A nanobody against the protein component of ribonuclease P

A histidine near the end of a helix marks a site on the ribonuclease P protein component from Pseudomonadota. Two consecutive prolines follow close behind it, and a second helix, a loop bearing a phenylalanine and the start of the chain complete the surface. All structures and outcomes here are computed, with prediction rather than assay deciding each comparison.

The target sequence is: MPFQSAQRLRHKSEFDRVYREARRCGDAYFAIASCNTGRAFPRLGLSIAGRIVGNAVRRNRIKRLIRESFRQHQHELPPVDIVVNARSGARTADNAAIVRSLEKHWRTVIKQCASS

The starting nanobody is: EVQLVESGGGVVQPGGSLRLSCAASGFTDDGSYMYWYRQAAGIERELIASIWFSAGAGYVDSVKGRFTISRDNSENTMYLQMNSLRAEDTGLYYCAKMPPGQNGPPLNLSNLAYWGQGTLVTVSS

Numbering is sequential along each chain and follows no antibody scheme. In the starting model, binder Y33 in CDR1 lies against target H75 and P79, while binder W52 in CDR2 spans target E76 to P79 and the helix carrying I110, C113 and A114. Binder S50 and Y59 meet the target loop at A40 and G38, and CDR3 rests on target Q4, Q7 and F41. Each variant is made from the best design so far, the incumbent, and compared with it.

S50K, in CDR2, has a predicted consequence for complex formation: a loss. The serine sits against target A40 and hydrogen bonds to its backbone, whereas the lysine variant cannot be placed on the target with confidence. A long, charged side chain probably fits poorly where a small hydroxyl approaches the main chain so closely.

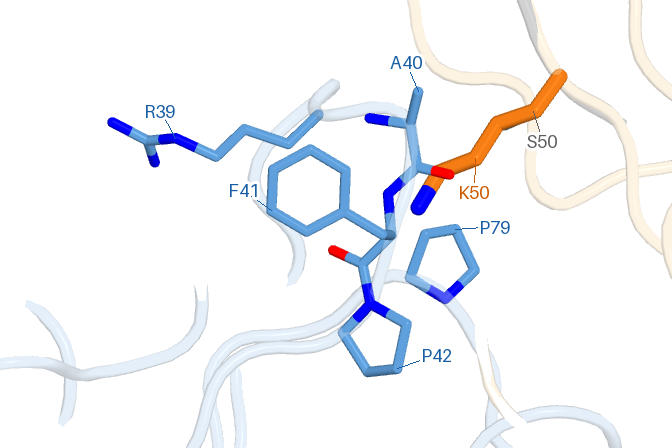
S50K is laid onto the incumbent's pose near target R39, A40 and F41, with the old side chain gray, the new one orange and the target's residues blue. The close-ups each come from a single predicted structure, whose polar contacts are dashed; the text follows the consensus of the predictions, so the two can differ.

What is modeled next is Y59D, also in CDR2, and it appears to impair binding. The tyrosine's backbone hydrogen bonds to the backbone of target G38, and with aspartate no reliable complex emerges. Aspartate has the same main-chain groups, so that bond alone does not explain the result.

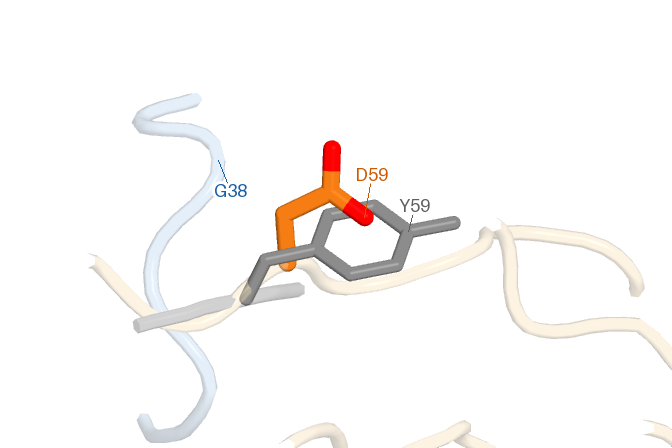
Y59D is overlaid on the incumbent's pose beside target G38.

The Y59M variant's predicted affinity is lower than the incumbent's. Methionine is uncharged, yet it too leaves the docking, and with it the bond to target G38, uncertain. Negative charge is therefore unlikely to be the only difficulty at this position.

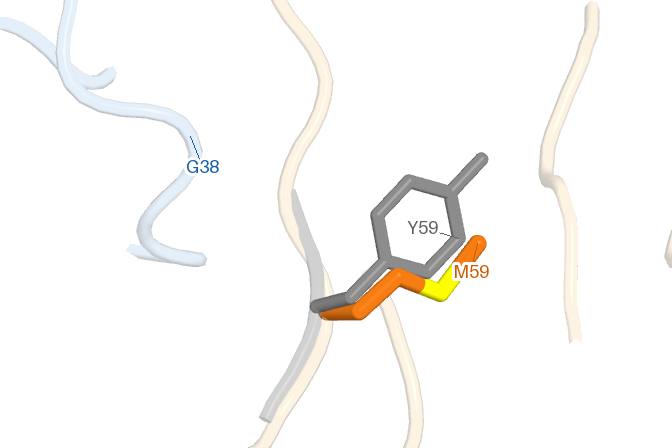
Y59M is shown with target G38.

Y33F, in CDR1, likely makes a poorer binder than the incumbent. The tyrosine contacts target H75 and P79 and hydrogen bonds to the backbone of L77, while the variant has no dependable pose. Phenylalanine lacks only the hydroxyl, which suggests that this group anchors the ring to the target's main chain.

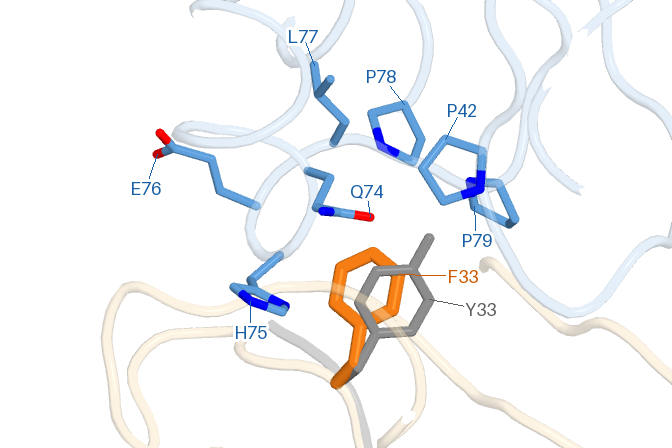
Y33F is superimposed on the incumbent's pose among target H75, L77, P78 and P79.

In the S50I variant, the modeled interaction with the target is weakened. Isoleucine replaces the hydroxyl beside target A40 with branched hydrocarbon, and the binder's position again becomes uncertain. Taken with lysine, it points to a need for small size, the serine's hydrogen bond or both.

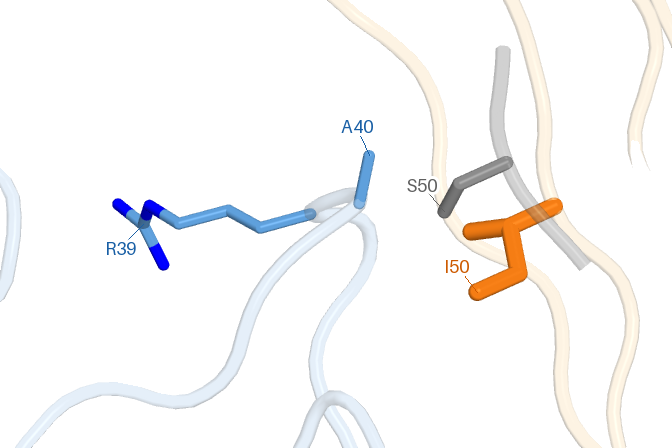
S50I is shown beside target R39 and A40.

With L107I, in CDR3, the predicted association deteriorates. Leucine leans on the ring of target F41, but its isomer yields no trustworthy arrangement. Both are hydrophobic, so the likely cause is shape, since isoleucine branches closer to the backbone.

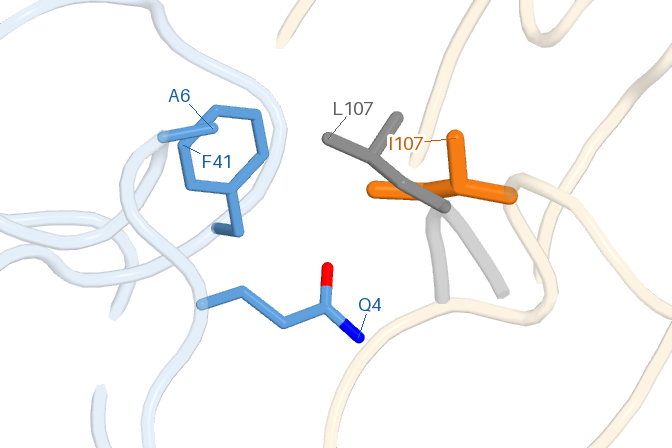
L107I is shown with target Q4, A6 and F41.

For G56L, in CDR2, the computed consequence is a large gain in binding. Glycine only grazes target P79, whereas leucine settles against both P79 and C113. Nearby, binder Y33 gains packing with target L77, and binder W52 gives up its packing with target E76. The leucine plausibly covers a nonpolar patch that glycine leaves open. This variant becomes the incumbent.

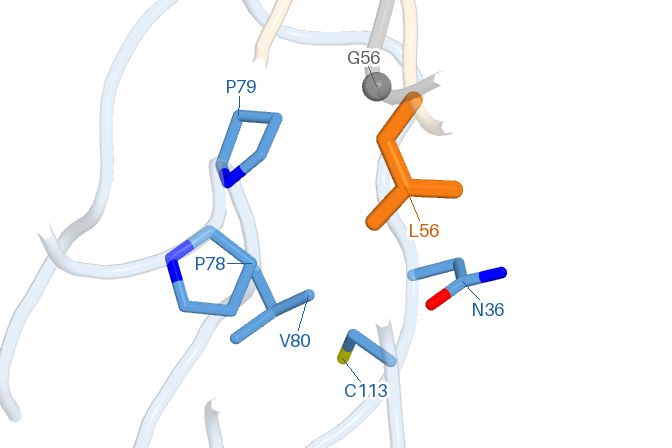
G56L is shown among target P78, P79, V80 and C113.

Y59I is modeled on this background, and it appears to impair binding. The backbone bond to target G38 survives, so the contacts offer no explanation. The tyrosine ring may instead support the binder's own local structure.

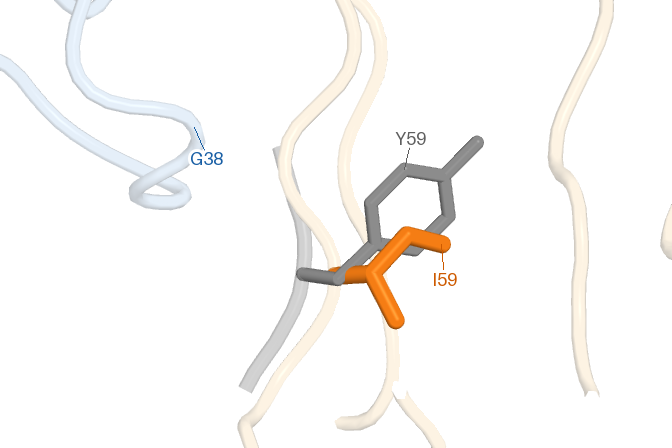
Y59I is shown next to target G38.

The Y59R variant's expected affinity is far lower than the incumbent's. Arginine also keeps the bond to target G38, although binder W52 loses its hydrogen bond to the backbone of target L77. A flexible cation may be a poor stand-in for a ring near this arginine-rich target, but the contacts do not establish why the loss is so large.

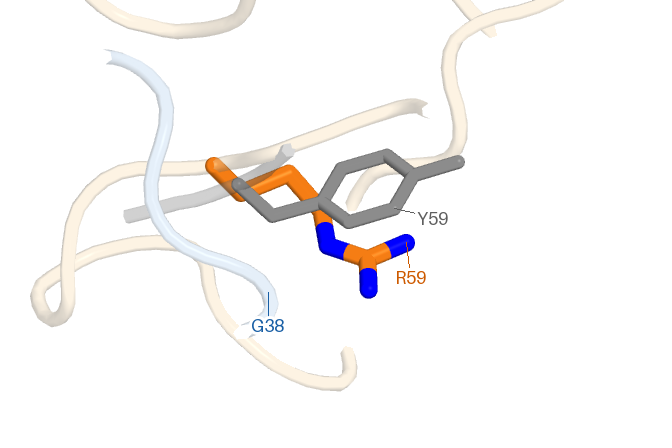
Y59R is shown alongside target G38.

S32Y+G58R, spanning CDR1 and CDR2, likely gives a poorer binder than the incumbent. Tyrosine touches target E76 as serine does. Arginine, replacing a glycine that hardly reaches the target, lies along target G38 and R39 and hydrogen bonds to N36 and the backbones of T37, R39 and P79. The binder shifts, bringing its F53 onto target A114 and its N103 onto target Q74, while its S50 leaves target A40 and its Y59 loses the bond to target G38. The new contacts apparently fail to repay the displaced ones, though neither substitution can be blamed alone.

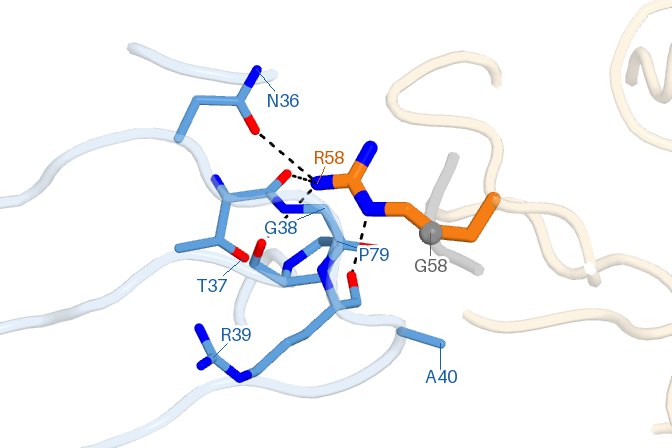
G58R is shown with target N36, T37, G38, R39, A40 and P79.

In the N103Q+G104V variant, altered in CDR3, the predicted interaction is roughly preserved. Glutamine repeats the asparagine's contact with target Q72 and its main-chain hydrogen bond to Q74. Where glycine merely brushes target Q74, the valine's backbone bonds to target H75, which binder P106 now touches too. These additions bring no evident advantage, and the pair is not carried forward.

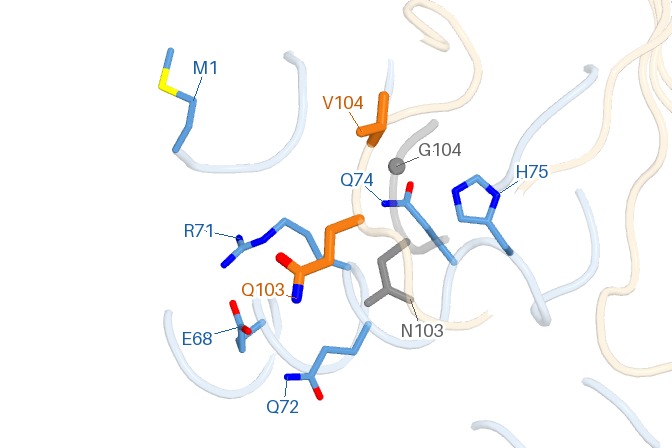
N103Q+G104V is shown near target R71, Q72, Q74 and H75.

With S32P, in CDR1, the modeled association improves. Proline keeps the serine's contact with target E76 and also reaches H75. Its ring may supply packing surface while stiffening the loop. Binder W52 loses its bond to the target L77 backbone here as well, so that loss alone is unlikely to explain Y59R. S32P joins G56L in the incumbent.

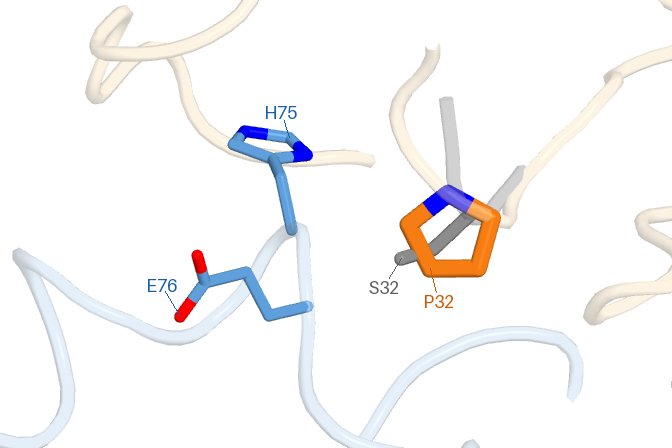
S32P is shown beside target H75 and E76.

For Y59H+N103S, the predicted consequence for complex formation is essentially no difference. Histidine maintains the backbone bond to target G38. Binder N103 only skims the target helix in this incumbent, whereas serine hydrogen bonds to target R71, and the backbone of binder G104 gains a bond to target Q74. Histidine's aromatic ring may be an adequate replacement for tyrosine's, or the two substitutions may offset each other. Neither is kept.

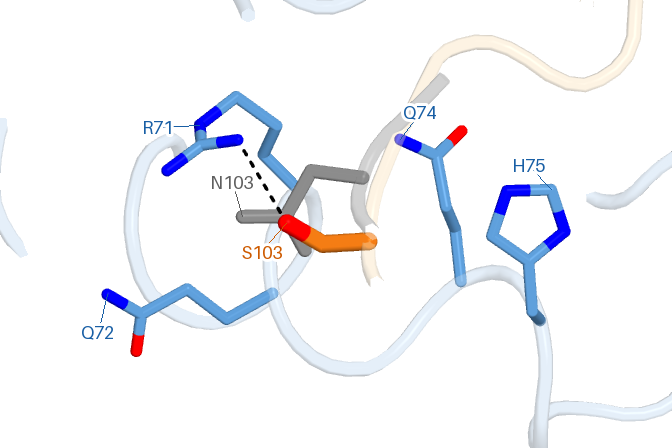
N103S is shown with target R71, Q72, Q74 and H75.

What is modeled in the next case is L56E, and it appears to impair binding severely. Glutamate still touches target P79 but lacks the leucine's contact with C113, and the return of the bond between binder W52 and target L77 does not compensate. A carboxylate is costly to strip of water, which supports the inference that this patch favors hydrocarbon. Leucine stays.

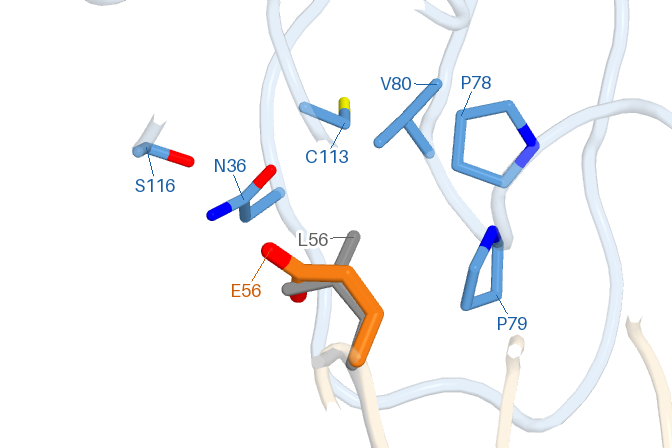
L56E is shown among target P78, P79, V80 and C113.

The Y59W variant's computed affinity is about the same as the incumbent's, and tyrosine is retained. The backbone bond to target G38 is unchanged. Although the backgrounds differ, the variants with an aromatic residue here hold level, while those with aspartate, methionine, isoleucine or arginine fall behind. A ring seems to matter, for a reason the target contacts do not reveal.

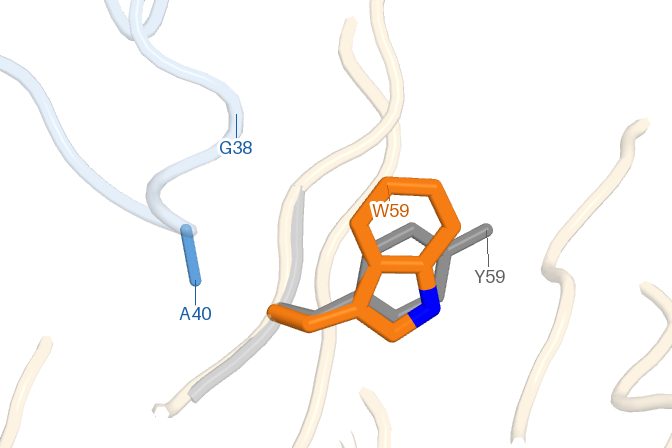
Y59W is shown with target G38 and A40.

M98R+P99G, in CDR3, likely makes a better binder than the incumbent. Arginine lies against target H75 as methionine does, and neither residue at binder position 99 keeps a lasting contact with the target. The differences appear elsewhere: binder N103 gains packing with target H75, binder P105 meets target Q7, and binder W52 recovers its bond to target L77. In exchange, target H75 loses its contact with binder P32 and its hydrogen bonds with binder Y35 and G104. The loop may settle into a more favorable shape, but the credit cannot be divided between the substitutions. Both are kept.

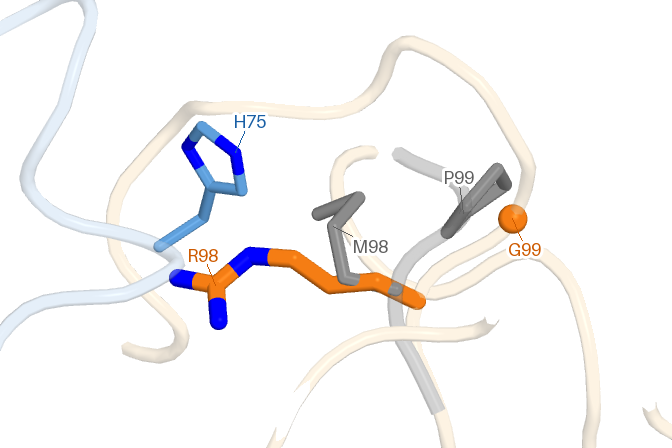
M98R+P99G is shown beside target H75.

The best design overall is S32P+G56L+M98R+P99G, which has a confidently modeled interface and is predicted to bind far better than the start.

Its sequence is: EVQLVESGGGVVQPGGSLRLSCAASGFTDDGPYMYWYRQAAGIERELIASIWFSALAGYVDSVKGRFTISRDNSENTMYLQMNSLRAEDTGLYYCAKRGPGQNGPPLNLSNLAYWGQGTLVTVSS

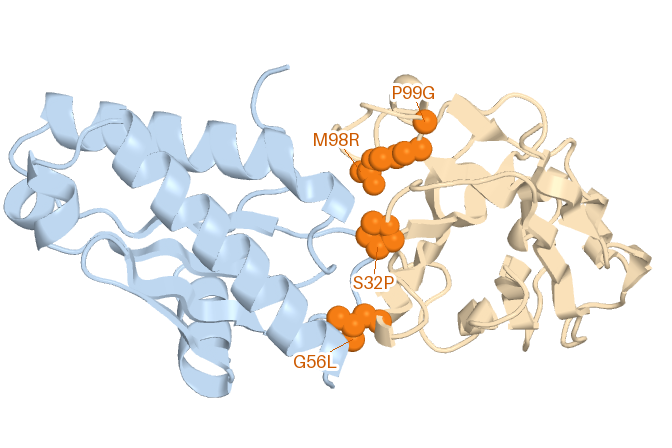
The whole final complex is shown with the target pale blue, the binder pale orange and the side chains that differ from the start as orange spheres.

Against this target, the predictions favor an aromatic and nonpolar center around target P79. Binder Y33 appears to need its hydroxyl for the target L77 backbone, and binder position 56 does best with leucine, a hydrophobic side chain that reaches target C113. Binder W52, never varied here, combines broad packing with hydrogen bonds to the target's main chain. Along the neighboring loop, the predictions favor a small serine at binder position 50 against target A40, an aromatic residue at 59 beside target G38, and leucine at 107 on target F41. Near target H75 and E76, they favor proline at binder position 32 and the R98 and G99 pair, while binder positions 103 and 104 tolerate the combinations tried.

The same predictions argue against glycine or a negative charge at binder position 56, bulk at 50, loss of the hydroxyl at 33, a nonaromatic residue at 59 and isoleucine at 107. They also caution against adding hydrogen bonds at the price of the binder's existing hold on target G38 and A40.